Biochemist: Our antibody Fv covers a helix, neighboring strands and loops on an Smr domain-containing protein from Candidatus Terrybacteria. Numbering runs sequentially along each chain.

Target: MAITKAEILGRLTQDQEAAASALEATIDAEIRRNYVGRELVVTISHWPHERIRQELERRYREAGWILSFHSDQRDGSWITVS

Starting Fv: VH: QVQLQESGPGLVKPSETLSLTCTVSGGSISSKRYYWGWIRQPPGKGLEWIGSIHVSGNTYYNPSLKSRVTISVDTSKNQFSLKMNSMTAADTAVYYCARVLRIIDFDSSGETLSYIPYWGQGTLVTVSS VL: QSALTQPPSVSGAPGQRVAISCTGSSANIGAGYAVHWYQQLPRTAPKLLIYGNSRRPSGVPDRFSGSQSGTSASLVITGLQPEDEADYFCQSYDDSLGSYVFGTGTKVTVL

Structure prediction before any mutation:
């Protein structure tokens, strides 16, 4: 099956894919350990590249979660998972 | 310059409930970045984590204490509190409130860090009849 | 029966090097949980000294360094000063206990 133009334009670089996979593993661990039916809130060290955020949001939506990235000047960056 | 100030009784009778309050100044309890926690230290002994709370209502308790501990936030007073039921002599300790940072570090392969950048001064609670 | 064990005491003369071990297990340090270190001066609250195994907060002198290997961690103080006399605690997370855990504590004495 031929690869579509949309698939190419949406692809992560090799480094971005490695970063997304590492973050996914960490977020999965947080969910397994700490989700008890309330929204999880976890601070993150910096704001990820847009493609990484979109890909993680897509992966978690497909798994039945709502993953959201948040930022403000006072509080820095964090994610919510519900 | 965040400051944390514990307040509450220094003496509690056995079987009664401990109630401590931590007043936060120089920062906001409504911050999305920090958890607000309690740690205790029996005299001459080590440190024991009690639990923490985020303004969202998300809580993390030490499972060995969970059945008798409640941590809550009062955003209108910029305070958080600890209630611990059924106190015994073994609960005599210095109680610290703390600002806790829980962070996924994207710079190190998504490693999660959970540590305590700032502690209150502590308050001694003695359980005695 | 602590999840993280430290020697009860270490000592050194001014200018010397001391090392404090923090011995854990596969349920904590060995599971990949980072180690943090706190300094507690007499009758005061603990103060963050090292976080993320080896990172120093602003204001902590570079003579304090941390490392982690396998199931253990180490805090090293070089150029020991009289003001370094304190209790030192490591901290991590333990999967078996489901809790943050602190080490047993080490008293550093400056001779």

Structural biologist: All the structures and binding effects here are computed, and none is measured.

Biochemist: VH D107 hydrogen-bonds to target H46. Does D107E strengthen binding?

Structural biologist: No, predicted binding stays about the same. The longer side chain rests against H46 without the hydrogen bond. The starting Fv remains our reference, the best design so far, on which each mutant is built.

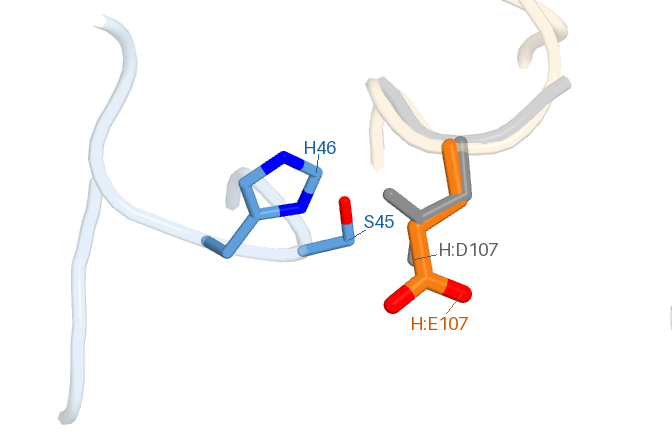
VH D107E beside target S45 and H46, with the old side chain gray, the new one orange and target residues blue. Throughout, dashed lines are the polar contacts of just the one model drawn; the text follows the consensus of the predictions, so the two can differ.

Biochemist: VH N58 bonds to the backbone of target E39, and VH F106 packs against target L23, I44, H46 and P48. Tell me plainly whether N58W+F106G helps or harms.

Structural biologist: It harms predicted binding. No reliable pose emerges. Removing the ring may empty a hydrophobic patch, but the tryptophan could also be responsible.

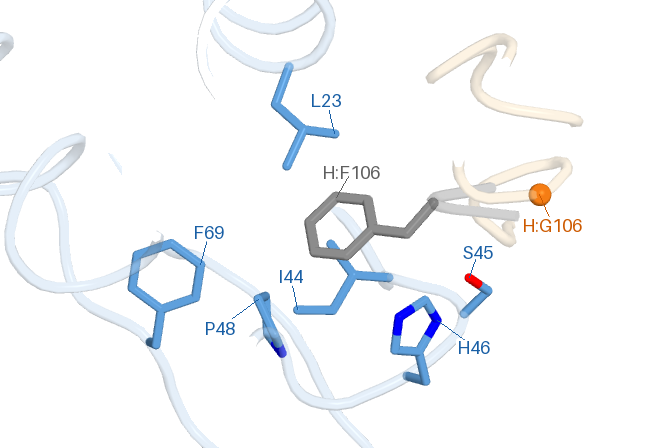
VH F106G, overlaid on the reference pose, near target L23, I44, H46 and P48.

Biochemist: In CDR-H2, near N58, VH Y60 lies against target N34. Is the interaction likely to be reinforced by VH N58P+Y60L?

Structural biologist: No, it is predicted to stay much as it is, though the pose is too uncertain to describe new contacts.

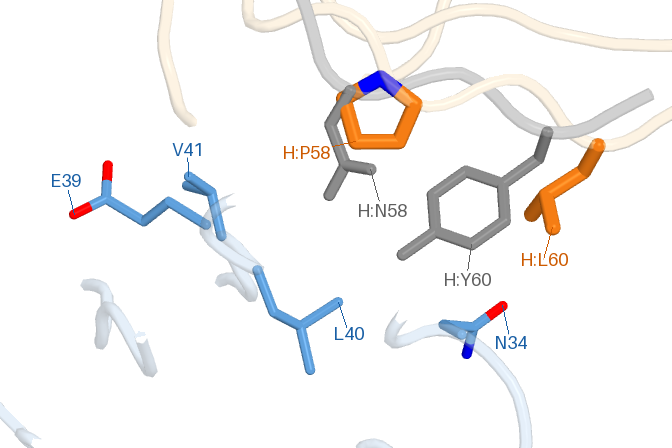
VH N58P+Y60L with target N34, E39, L40 and V41.

Biochemist: VH R33 touches target D75, and its backbone bonds to target T43. Does R33M disrupt association?

Structural biologist: No, modelled association is essentially unaffected. Methionine keeps both contacts and also leans on T43, so the positive charge seems dispensable.

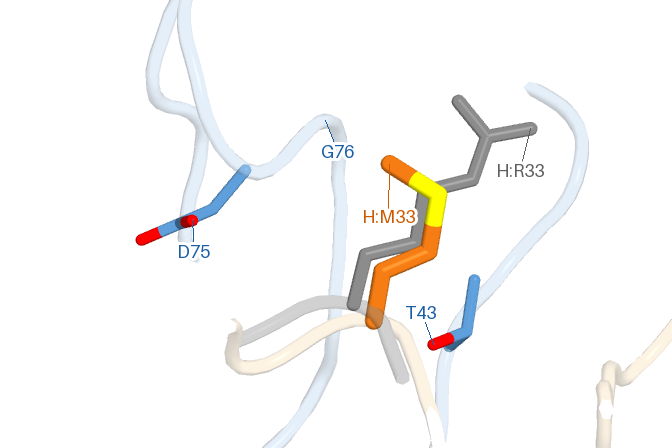
VH R33M with target T43, D75 and G76.

Biochemist: VH K32 contacts target D75 and W78, with a backbone hydrogen bond to D75. Does K32E strengthen binding?

Structural biologist: No, computed binding is about the same. Glutamate keeps W78 but loses D75, suggesting that this link to D75 contributes little.

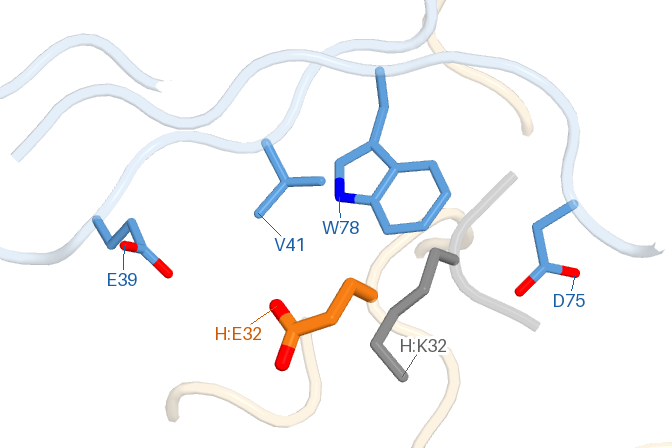
VH K32E with target E39, V41, D75 and W78.

Biochemist: VH S28, in CDR-H1, has no consistent target contact. Does S28R help or harm?

Structural biologist: Neither, really, in the prediction. The arginine sits near target R74, whose like charge offers no attraction. The reference is still the starting Fv.

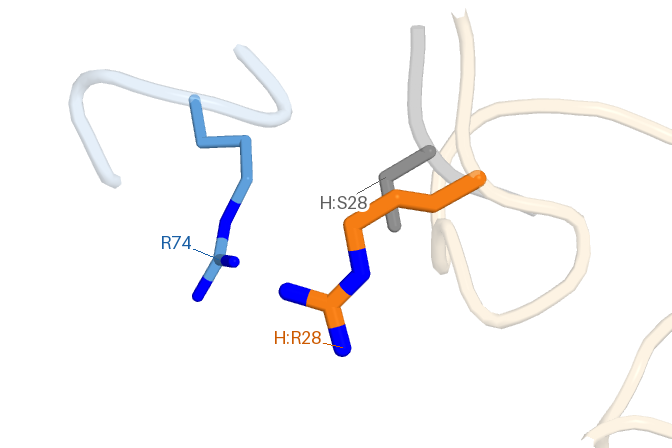
VH S28R near target R74.

Biochemist: VH D105, in CDR-H3, hydrogen-bonds to target S45. Is D105I likely to reinforce the interaction?

Structural biologist: Yes, the predicted gain is large, and this becomes the reference. Isoleucine only grazes S45. The VH S30 backbone gains a bond to target R74, while VH R102 and D107 lose hydrogen bonds to target T43 and H46, and VL D95 loses its salt bridge to target R33. Those contacts hardly explain the gain. Perhaps aspartate is costly to strip of water here, or a beta-branched residue favors the extended backbone that pairs with the target strand.

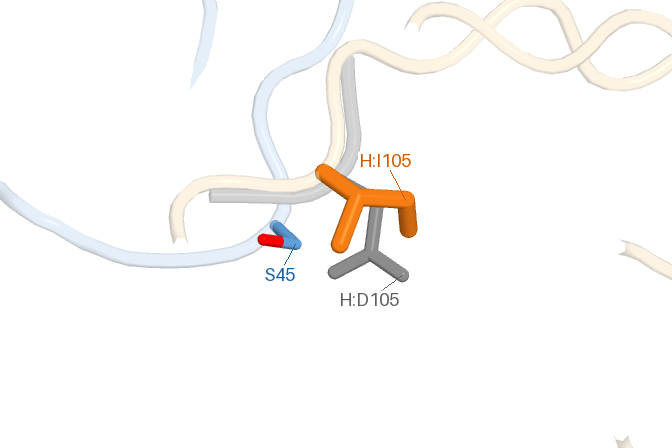
VH D105I beside target S45.

Biochemist: VH Y60 still touches target N34, and VH F106 meets target L23, H46 and P48. Does Y60D+F106L disrupt association?

Structural biologist: No, predicted association improves, and both mutations join the reference. D60 has no steady contact, and VH Y35 loses its bond to the target V41 backbone. L106 keeps the ring's partners and the backbone bond to target S45, and adds target I44. Leucine may fit this patch better, though this pair alone cannot assign credit.

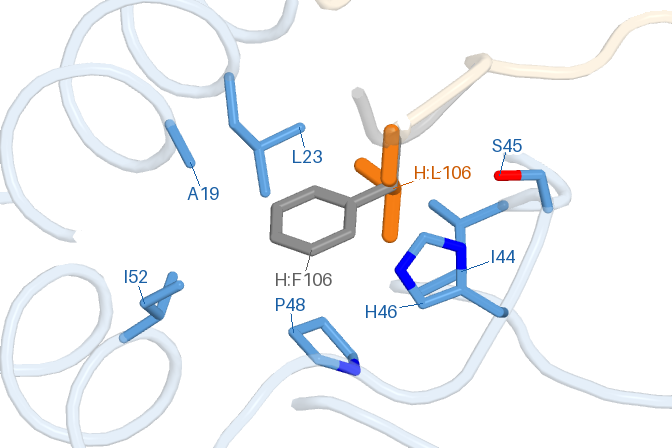
VH F106L among target L23, I44, S45, H46 and P48.

Biochemist: VH E111 just brushes target T26, and VL A34 has no stable contact. Does VH E111P + VL A34G strengthen binding?

Structural biologist: Yes, predicted binding strengthens, and both are carried forward. The contacts don't say why: P111 still only brushes T26, and G34 finds no partner. Proline might stiffen CDR-H3, but the two effects cannot be separated.

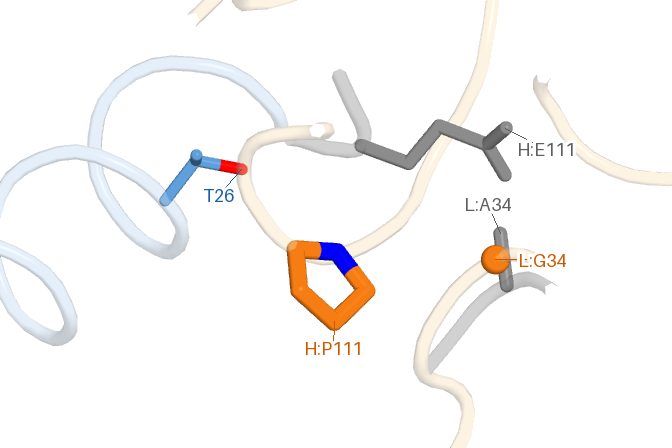
VH E111P + VL A34G, with target T26.

Biochemist: VH R33 rests on target T43 and D75, with its backbone bond to T43, while VH P117 has no steady contact. Plainly, does R33K+P117F help or harm?

Structural biologist: It harms computed binding. Lysine loses the bond and scarcely reaches either residue, F117 gains no partner, and VH I103 slips off target I44, although some contacts form elsewhere. A loosened hold on the strand is plausible, but either mutation could cause it.

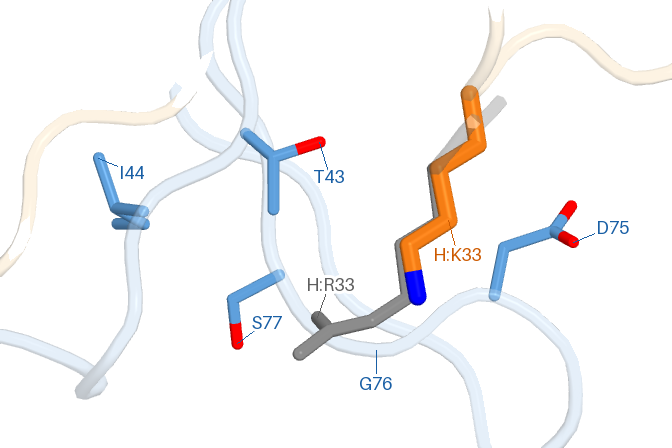
VH R33K with target T43, I44 and D75.

Biochemist: VH I104 nestles among target L23, T26, V42 and I44, pairing its backbone with target T43 and S45. VL Y33 skims target R33. Is VH I104L + VL Y33F likely to reinforce the interaction?

Structural biologist: No, it is predicted to be greatly undermined. Leucine keeps the backbone pairing but loses L23 and I44, while VL F33 settles against target R33. The groove between helix and strand may need isoleucine's shape, though the VL mutation could contribute.

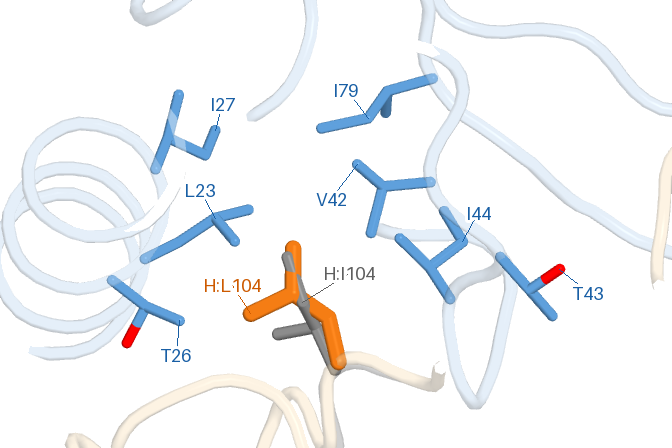
VH I104L among target L23, T26, V42, T43 and I44.

Biochemist: VH L106 contacts target L23, I44, H46 and P48. Does the reversion L106F disrupt association?

Structural biologist: Yes, severely, in the prediction. The ring reaches target A19 and I52 but gives up I44. This single mutation shows that leucine is favored in the current reference, possibly because sitting close to I44 matters more than touching extra residues.

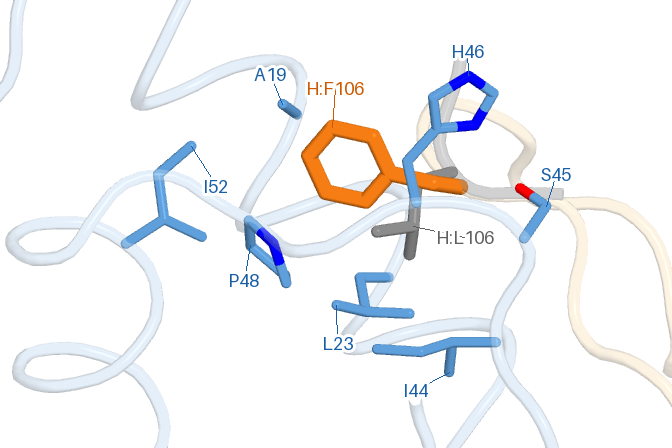
VH L106F among target A19, L23, I44, H46, P48 and I52.

Biochemist: VH T59, in CDR-H2, makes no lasting target contact. Does T59A strengthen binding?

Structural biologist: No, expected binding is about the same. Alanine makes none either, consistent with a position outside the interface.

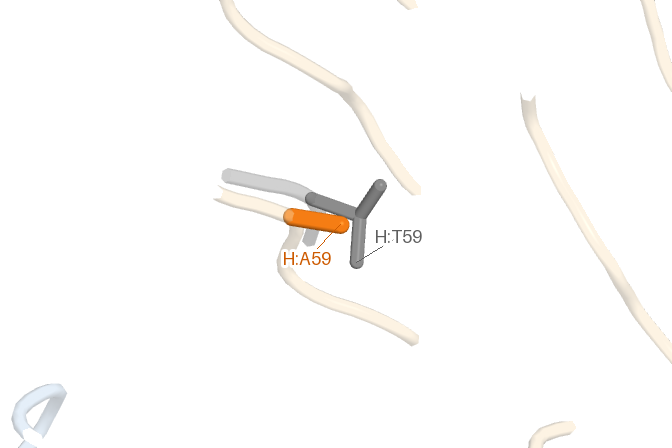
VH T59A, with no target residue close enough to draw.

Biochemist: VH N58 touches target R38 and bonds to the target E39 backbone. VH R102 forms a salt bridge with target E30, near the like charge of target R33. Does N58G+R102Y help or harm?

Structural biologist: It harms predicted binding greatly. Glycine only grazes target V36 and R38. Tyrosine gains a backbone bond to target T43 but forfeits the salt bridge, and CDR-H1 loses hydrogen bonds to target R74 and D75. The missing charge pair is a plausible cause, but neither mutation is isolated.

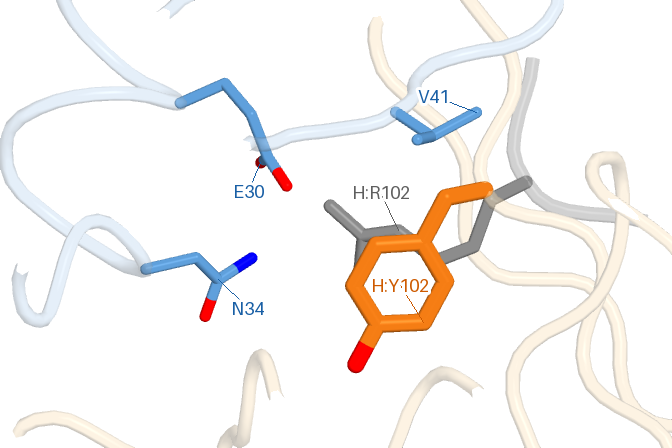
VH R102Y with target E30, N34 and V41.

Biochemist: The VH G110 backbone hydrogen-bonds to target T26. Is G110W likely to reinforce the interaction?

Structural biologist: No, the modelled interaction weakens. Tryptophan loses that bond and hardly touches T26, and VH L101 leaves target T43, although VL D95 regains its salt bridge. Glycine probably permits a close approach to the helix that a bulky residue cannot make.

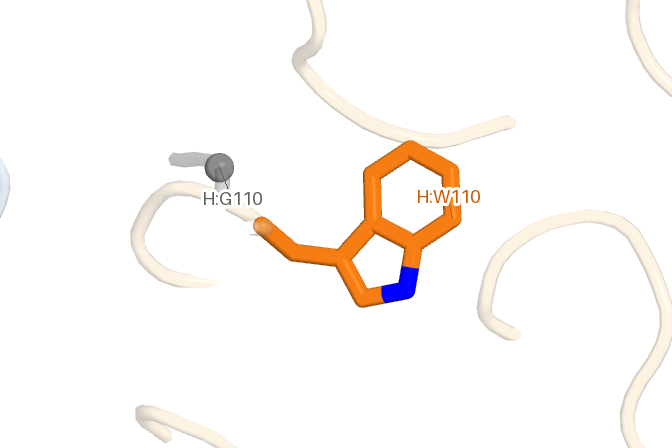
VH G110W, with no target residue close enough to draw.

Biochemist: VL Y93 lies against target R33. Does Y93L disrupt association?

Structural biologist: No, predicted association is about the same. Leucine makes only glancing contact with that arginine, so the aromatic packing appears to add little.

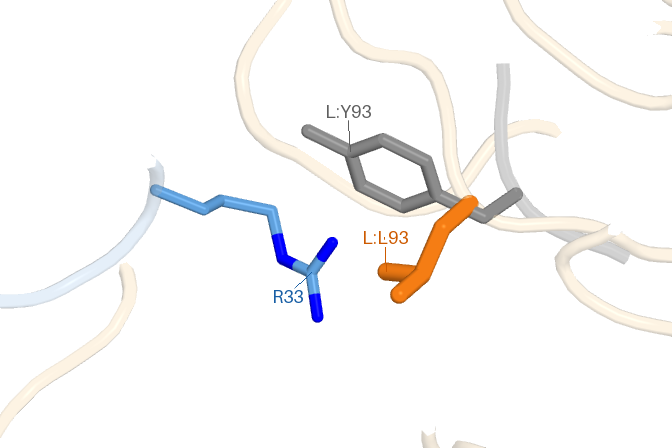
VL Y93L beside target R33.

Biochemist: Which design comes out best overall?

Structural biologist: The reference carrying VH Y60D+D105I+F106L+E111P and VL A34G. It is predicted to bind far better than the starting Fv, with a confidently modelled interface.

Its sequence: VH: QVQLQESGPGLVKPSETLSLTCTVSGGSISSKRYYWGWIRQPPGKGLEWIGSIHVSGNTDYNPSLKSRVTISVDTSKNQFSLKMNSMTAADTAVYYCARVLRIIILDSSGPTLSYIPYWGQGTLVTVSS VL: QSALTQPPSVSGAPGQRVAISCTGSSANIGAGYGVHWYQQLPRTAPKLLIYGNSRRPSGVPDRFSGSQSGTSASLVITGLQPEDEADYFCQSYDDSLGSYVFGTGTKVTVL

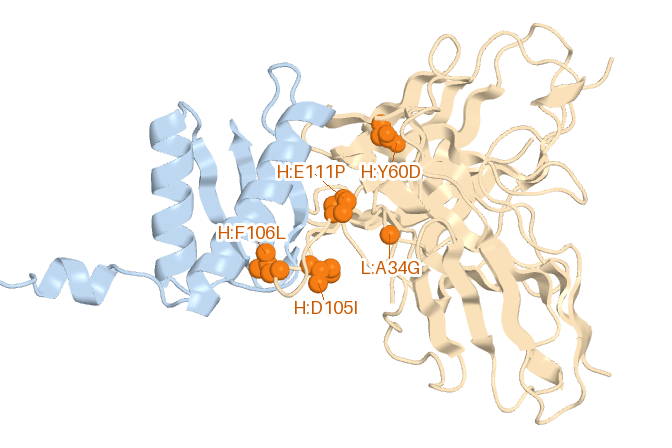
The final complex, with the target pale blue, the binder pale orange and side chains that differ from the start as orange spheres.

Biochemist: So what does this target want from a binder?

Structural biologist: The predictions favor a CDR-H3 that pairs its backbone with target T43 and S45 and sets aliphatic side chains against target L23, V42 and I44. That means isoleucine at VH 104, leucine over phenylalanine at VH 106, and isoleucine over aspartate between them. Along the helix, they favor keeping VH R102 opposite target E30 and glycine at VH 110 beside target T26. CDR-H1 holds target R74 and D75, and VH N58 meets target R38 and E39, though these edges tolerate some change.

They argue against bulk at VH 110 and, less certainly because the mutations come in pairs, against leucine at VH 104, glycine at VH 106 or losing the charge at VH 102. Overall, predicted binding seems to depend more on the fit of CDR-H3 than on preserving every polar contact at the rim.